Side-chain replacements in a minibinder against a bacterial 2-oxoacid dehydrogenase acyltransferase domain

The starting design was a 76-residue minibinder that lay with its first strand paired against a strand of its target, a bacterial protein containing a 2-oxoacid dehydrogenase acyltransferase catalytic domain. All structures and effects described here were computed, not measured.

Target sequence: MKLTYLPFFIKALIIALKEFPVFNASLDDERKEILLKRYYHIGIAVDTPDGLIVPVIRHADRKTVFQLAEEISQLTMQAWEGKLTLNQITGGTFTISNVGPIGSLLATPIINHPEAAILTLHKMEPRMVVRNREGVIRLMMNMALSFDHRIIDGADAIRFTNRMRQLLENPDLLWAEMI

Starting design: RRRRRFRIVRVIYDDEDGISDPVLSLYDYEDGEFYPLPPYDDLPPDLREAVDRFNNGEDPEVYIDDDGNVTFVDDR

In silico complex, binder last:
Amino acid sequence: MKLTYLPFFIKALIIALKEFPVFNASLDDERKEILLKRYYHIGIAVDTPDGLIVPVIRHADRKTVFQLAEEISQLTMQAWEGKLTLNQITGGTFTISNVGPIGSLLATPIINHPEAAILTLHKMEPRMVVRNREGVIRLMMNMALSFDHRIIDGADAIRFTNRMRQLLENPDLLWAEMI
Amino acid sequence: RRRRRFRIVRVIYDDEDGISDPVLSLYDYEDGEFYPLPPYDDLPPDLREAVDRFNNGEDPEVYIDDDGNVTFVDDR
């Protein structure tokens, strides 16, 4: 299954990460230090026959939607072929997990240490919703955010996911916020 | 009128090419922002106490209201 909309999710994610930097951070609990990363290496979790692997799109904030789409396709293919190098699976700052059509992982996604959060995208499905007092069919996707609550509060998580929703449901707004 | 909750943290900024010196900061749980603290000698007494407790290995949290009044979150 080809996720033609994932590049747009990544662009929205980066806008939200810039507004809520704690989600792009890591914690050193022994030193009581928070490492705020001002670069954006986005991991894309892939469930392969050999296990879960997380190829990383480096500097995702500097790439166009078209470039992201090409890189996602390439990294996913390499993951299934077992051809990812160590450099391609390290150094991520935030991870997106797509549980989508398979849902084959019964377990809740685990944060990819030392990252602070992971965004899980569920299958996009047609659903009956109410719009202008009428029932209409819309494609809907659930998002779930898992986060390190030692440094991220539930209110932050709600505002972060609300911002993601706002950007994804308002394409003009997303376009205005892109570099 | 509003009372906001803060935690003391040491922030290091990482630009991939290099890292900053640590900056002692307040983390605001409401907006998710980090606010660098002024030098120790310029701190109000209650914030100075919070920094002392932080430097002694505690994990203090404080409320700060719109008037700048600082109170400790009762911790266990």

Binder Arg10, Ile12 and Asp14 made backbone hydrogen bonds along the target segment from Lys32 to Arg38, and the following binder loop reached target Tyr39, His41 and His59. The binder's second and third strands and the loop between them faced target Val22, Ile151, Asp153, Asp156 and Arg159, while binder Phe54, Gly57 and Glu58 met target Lys32. Each mutant was made from, and compared with, the best design so far. Replaced residues always belong to the binder.

1. Isoleucine 12 was changed to phenylalanine, tyrosine 27 to glutamate and glutamate 30 to aspartate. Ile12 had rested against target Glu33 and Leu35. Tyr27, in the second strand, had touched target Val22 and hydrogen-bonded to target Asp156 and the Ile151 backbone, and the backbone of loop residue Glu30 had bonded to target Arg159. The mutant was expected to reduce affinity and was dropped. Phe12 kept the strand pairing but lost target Leu35, while Glu27 and Asp30 only grazed the target. A carboxylate probably made a poor substitute for a hydrogen-bond donor near target Asp156.

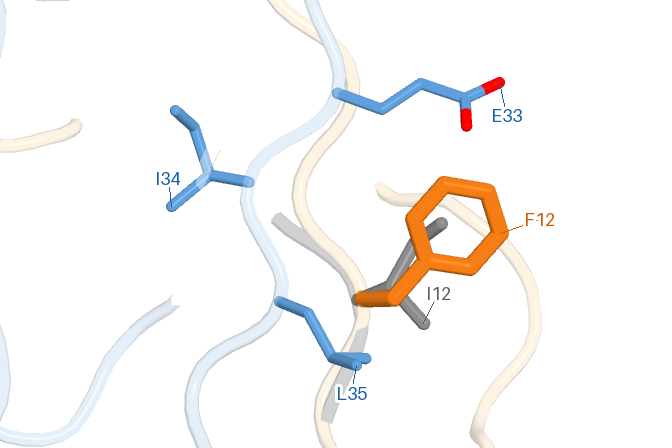
Isoleucine 12 to phenylalanine beside target Glu33, Ile34 and Leu35, with the old side chain gray, the new one orange and target residues blue. Only one of the repeated predictions is pictured each time, with dashes for its possible hydrogen bonds; the text follows the consensus of the predictions, so the two can differ.

2. Glutamate 30, whose backbone bonded to target Arg159, was changed to aspartate alone. Predicted affinity was essentially unchanged, and the replacement was not kept. The bond survived, as a main-chain contact might, which suggested that the preceding loss involved position 12 or 27.

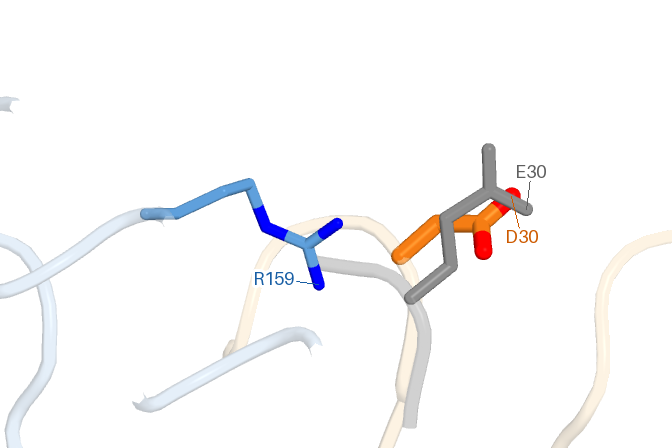
Glutamate 30 to aspartate near target Arg159.

3. Glycine 32, in the third strand and only brushing target Asp156, was changed to serine. This replacement was expected to enhance affinity and was carried forward. Ser32 lay against target Phe20 and hydrogen-bonded to target Asp156, and binder Arg7 gained a bond to the backbone of target Ile151. A small hydroxyl side chain apparently filled unused space and gave the target carboxylate a partner.

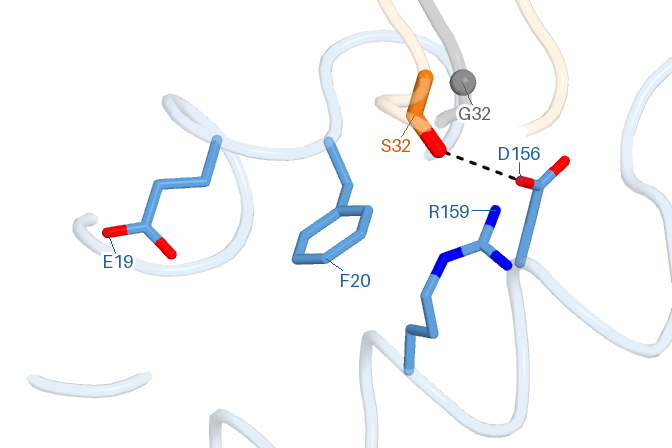
Glycine 32 to serine among target Glu19, Phe20, Asp156 and Arg159.

4. Isoleucine 12, against target Glu33 and Leu35, was changed to lysine, and leucine 24, a second-strand residue without stable target contact, to phenylalanine. Together they were expected to enhance affinity, and both were retained. Lys12 preserved the packing and strand pairing and added a salt bridge to target Glu33, as did binder Arg10, although binder Asp15 lost its bridge to target Arg38. Phe24 stayed clear of the target. Lysine plausibly suited a site with both a hydrophobic and an acidic neighbor, but it was not tested alone.

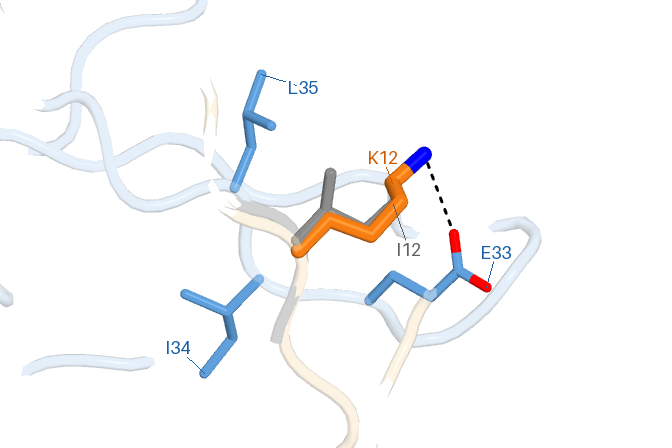
Isoleucine 12 to lysine beside target Glu33, Ile34 and Leu35.

5. Aspartate 14 was changed to serine and isoleucine 19 to glycine. Asp14 had contacted target Leu35, Lys37 and Tyr39, hydrogen-bonding to the last, while loop residue Ile19 had skimmed target Leu35. Affinity was expected to fall, so neither was kept. Ser14 held the backbone pairing but lost target Lys37 and Tyr39, Gly19 made no lasting contact, and binder Lys12 lost its bridge to target Glu33. Shorter reach or a looser loop could have been responsible.

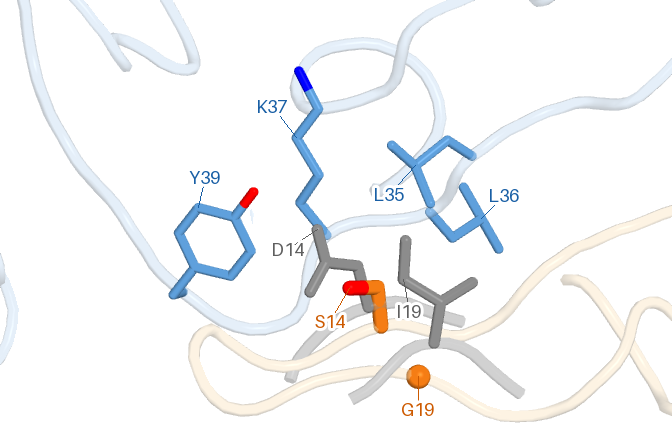
Aspartate 14 to serine and isoleucine 19 to glycine near target Leu35, Leu36, Lys37 and Tyr39.

6. Glutamate 16 was changed to aspartate and glutamate 58 to arginine, both in loops. Glu16 had touched target Tyr39 and hydrogen-bonded to target His41 and His59, and the Glu58 backbone had bonded to target Lys32. No appreciable change in affinity was expected, and the mutant was set aside. Asp16 lost only target His41, Arg58 kept the backbone bond, and binder Asp15 regained its bridge to target Arg38, perhaps in compensation.

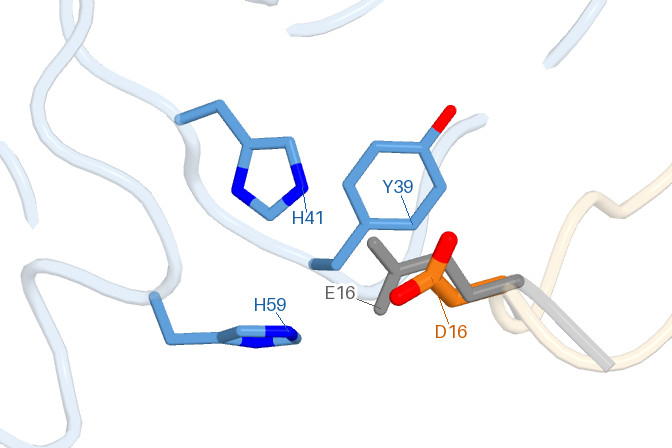
Glutamate 16 to aspartate near target Tyr39, His41 and His59.

7. Tyrosine 13 was changed to valine, glutamate 33 to arginine and tyrosine 35 to arginine. Tyr13 had lain against target Leu36 and Arg38, whereas the other two, in the third strand, had no persistent target contact. The combination was expected to enhance affinity and became the best design so far. Val13 touched only target Arg38, Arg33 hydrogen-bonded to the backbone of target Lys18, and Arg35 remained unengaged. The new bond or valine's preference for strands may have helped, but the replacements were not separated.

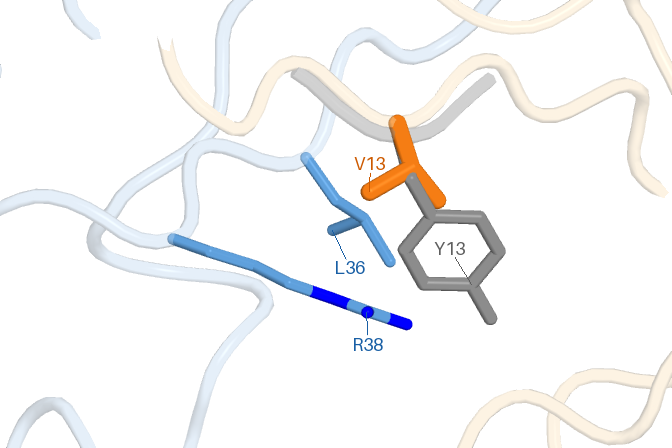
Tyrosine 13 to valine beside target Leu36 and Arg38.

8. Aspartate 14 was changed to glutamate, serine 32 to glutamate and glutamate 58 to valine. Asp14 had contacted target Leu35 and Tyr39, and the Glu58 backbone target Lys32. Ser32 had touched target Phe20 and now bonded to both target Asp156 and Arg159. The mutant was expected to reduce affinity sharply and was discarded. The binder shifted on the target: Glu14 kept its contacts, but Glu32 lost the serine's partners and Val58 disengaged. A longer, negative side chain beside target Asp156 was a likely contributor.

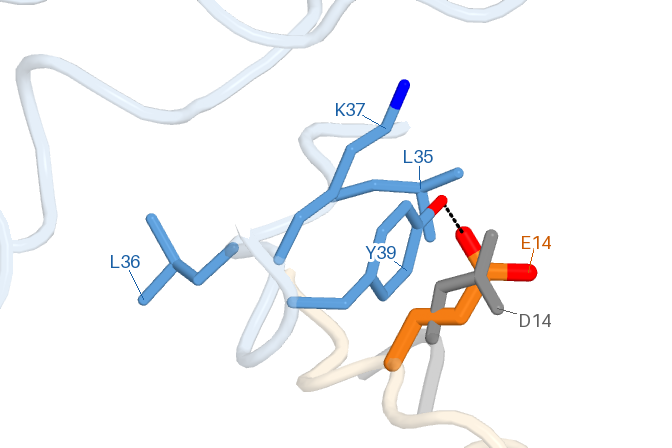
Aspartate 14 to glutamate near target Leu35, Leu36, Lys37 and Tyr39.

9. Three loop residues were replaced: glutamate 16 to methionine, tyrosine 29 to leucine and aspartate 59 to glutamate. Glu16 had bonded to target His41 and His59, Tyr29 had met target Asp153 and Arg159, and Asp59 had formed a salt bridge with target Lys32. Expected affinity stayed about level, and none was adopted. Met16 leaned on target Tyr39 and His59, Leu29 kept only a backbone bond to target Arg159, and Glu59 lost the bridge. These polar contacts seemed dispensable, or were offset by added packing from binder Tyr27.

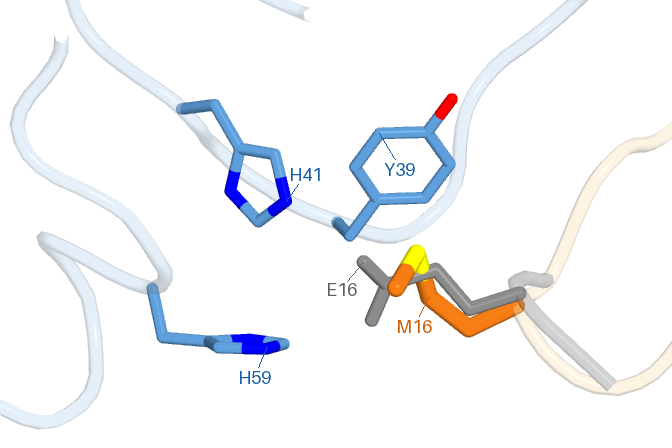
Glutamate 16 to methionine near target Tyr39, His41 and His59.

10. Arginine 7 was changed to lysine, lysine 12 to aspartate and glutamate 16 to aspartate. Arg7, in the first strand, had bonded to the backbone of target Ile151, Lys12 had bridged to target Glu33, and Glu16 had reached target His41 and His59. A large reduction in affinity was expected, and the mutant was rejected. Its position on the target could not be modelled reliably. Asp16 had been tolerated earlier, so repulsion between Asp12 and target Glu33 was a plausible cause, though Lys7 could not be excluded.

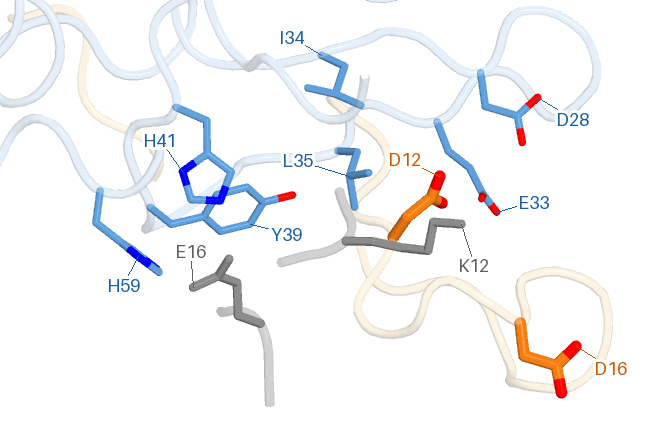
Lysine 12 to aspartate and glutamate 16 to aspartate, laid onto the earlier design's pose, near target Glu33, Leu35, Tyr39, His41 and His59.

11. Aspartate 14 was changed to valine, aspartate 15 to glutamate and tyrosine 27 to methionine. Asp14 had hydrogen-bonded to target Tyr39 and Tyr27 to target Asp156, while loop residue Asp15 had grazed target Arg38 and Tyr39. These replacements were expected to reduce affinity greatly and were not kept. Glu15 gained a salt bridge to target Arg38, but Val14 and Met27 lacked the former side-chain hydrogen bonds, and binder Ser32, Glu58 and Asp59 also lost polar contacts. The losses presumably outweighed the new bridge.

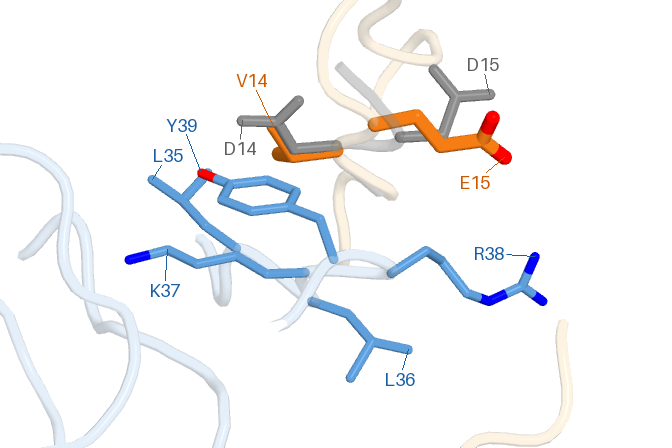
Aspartate 14 to valine and aspartate 15 to glutamate near target Leu35, Lys37, Arg38 and Tyr39.

12. Glutamate 30, by now only brushing target Arg159, was changed to arginine, and serine 32, bonded to target Asp156 and Arg159, to threonine. The pair was expected to reduce affinity and was dropped. Arg30 made no stable contact. Thr32 still touched target Phe20 but bonded to the backbone of target Glu19 in place of the former partners. The added methyl may have redirected the hydroxyl, or target Arg159 may have repelled Arg30.

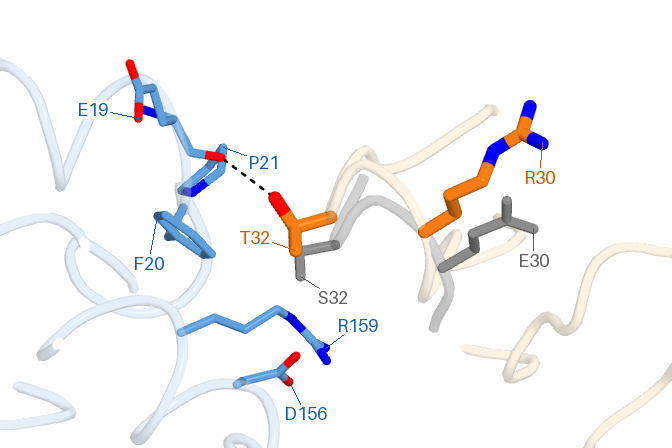
Serine 32 to threonine and glutamate 30 to arginine near target Glu19, Phe20, Asp156 and Arg159.

13. Valine 13, against target Arg38, was changed to leucine, and aspartate 59, bridged to target Lys32, to glutamine. The expected effect on affinity was neutral, and neither was retained. Leu13 additionally reached target Leu36, while Gln59 and binder Glu58 let go of target Lys32. The gain and losses may have cancelled, or each mattered little.

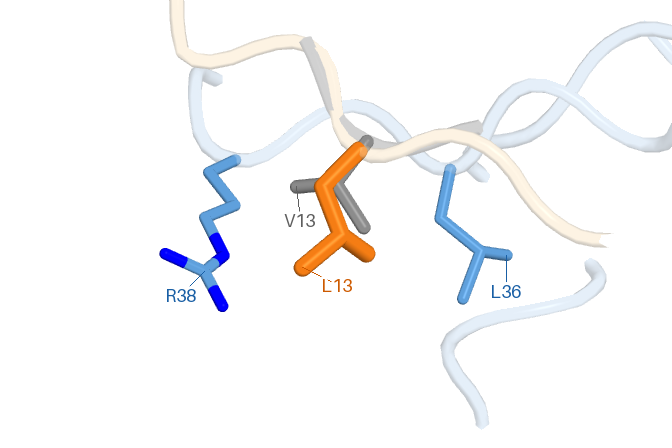
Valine 13 to leucine beside target Leu36 and Arg38.

14. Tyrosine 27, hydrogen-bonded to target Asp156, was changed to arginine. This was expected to reduce affinity, and tyrosine stayed. Arg27 nevertheless formed a salt bridge with target Asp156, touched target Val22 and bonded to the backbone of target Ile151. Its own contacts did not explain the result, but binder Arg7, Tyr29 and Ser32 lost theirs with target Ile151, Asp153 and Arg159, respectively. The rigid ring may have helped organize this patch.

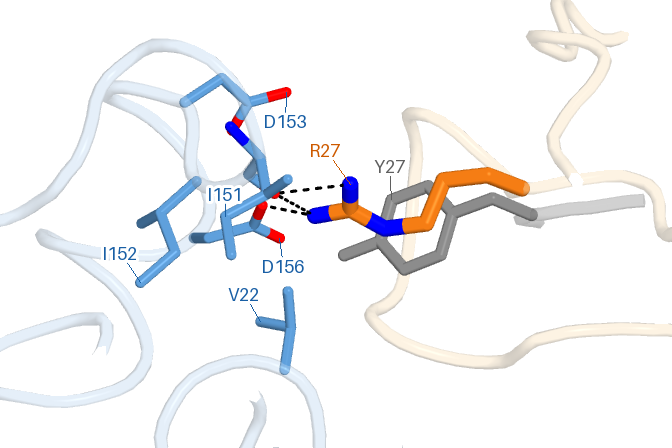
Tyrosine 27 to arginine among target Val22, Ile151, Asp153 and Asp156.

15. In the first strand, valine 11 was changed to tryptophan, lysine 12 to isoleucine and aspartate 14 to tryptophan. Val11 had rested on target Leu36, Lys12 on target Glu33 and Leu35, and Asp14 on target Leu35 and Tyr39. Affinity was expected to drop steeply, and the mutant was discarded. No dependable binding arrangement emerged. Since Ile12 had been accommodated in the starting design, crowding of the paired strands by one or both tryptophans seemed the likelier cause.

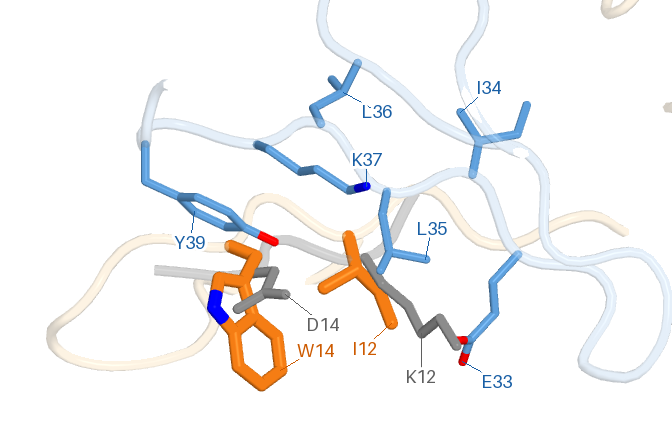
Aspartate 14 to tryptophan and lysine 12 to isoleucine near target Glu33, Leu35, Lys37 and Tyr39.

16. Aspartate 15, in marginal contact with target Arg38 and Tyr39, was changed to tyrosine. Predicted affinity hardly moved, and the replacement was not adopted. Tyr15 lay against target Arg38, but packing on a long, flexible side chain evidently added little.

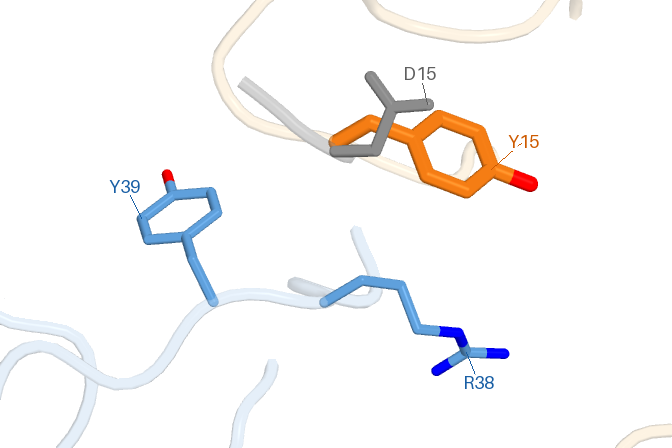
Aspartate 15 to tyrosine beside target Arg38 and Tyr39.

17. Glutamate 16, which touched target Tyr39 and bonded to target His41 and His59, was changed to aspartate alone. This was expected to leave affinity much as it was, so glutamate remained. The shorter side chain lost only target His41, suggesting that this bond contributed little.

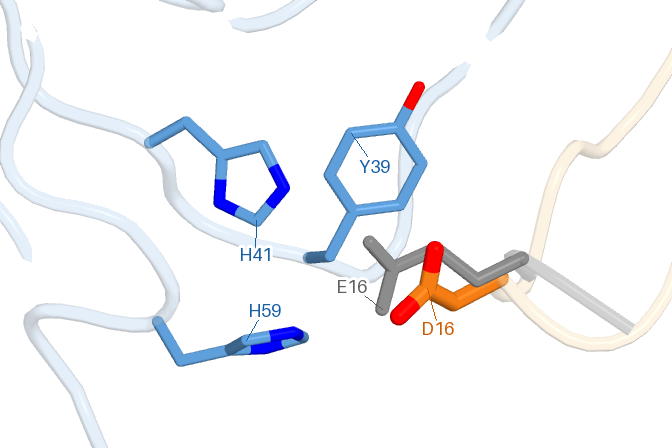
Glutamate 16 to aspartate near target Tyr39, His41 and His59.

18. Phenylalanine 34, a third-strand residue packed against target Val22, Ile34 and Leu36, was changed to alanine. The replacement was expected to reduce affinity and was rejected. Ala34 reached none of these residues, probably leaving the hydrophobic patch poorly covered, although binder Tyr27 gained contact with target Val22.

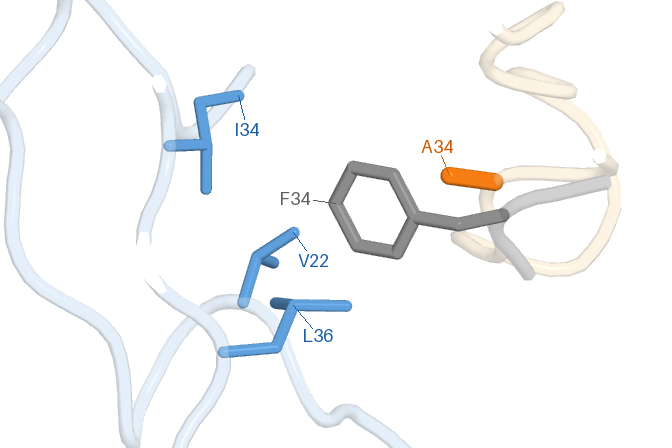
Phenylalanine 34 to alanine facing target Val22, Ile34 and Leu36.

The best design overall was mutant 7, which carried Lys12, Val13, Phe24, Ser32, Arg33 and Arg35. Its interface was modelled with confidence, and it was expected to enhance affinity greatly over the starting design.

Final design: RRRRRFRIVRVKVDDEDGISDPVFSLYDYEDSRFRPLPPYDDLPPDLREAVDRFNNGEDPEVYIDDDGNVTFVDDR

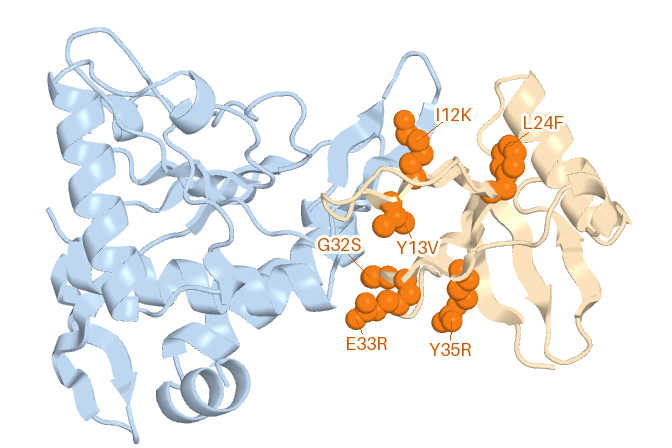
The whole final complex, with the target pale blue, the binder pale orange and side chains that differ from the start as orange spheres.

The predictions favored a binder strand paired with target Ile34 to Arg38, supported by well-fitted side chains. The clearest binder preferences, each from a single replacement, were a large hydrophobic ring at 34 over target Val22, Ile34 and Leu36, a small serine at 32 beside target Phe20 and Asp156, and tyrosine at 27, also facing target Asp156. Combined replacements suggested lysine at binder position 12 opposite target Glu33, aspartate at 14 beside target Tyr39, and possibly arginine at 33 toward the backbone of target Lys18. Binder positions 15, 16 and 59 appeared tolerant, and 13 accepted valine or leucine.

The predictions argued against shrinking binder Phe34 and, less directly, against enlarging binder Ser32, adding tryptophans to the paired strand, or placing acidic side chains beside target Glu33 or Asp156. A new salt bridge did not by itself bring higher predicted affinity when neighboring contacts were lost.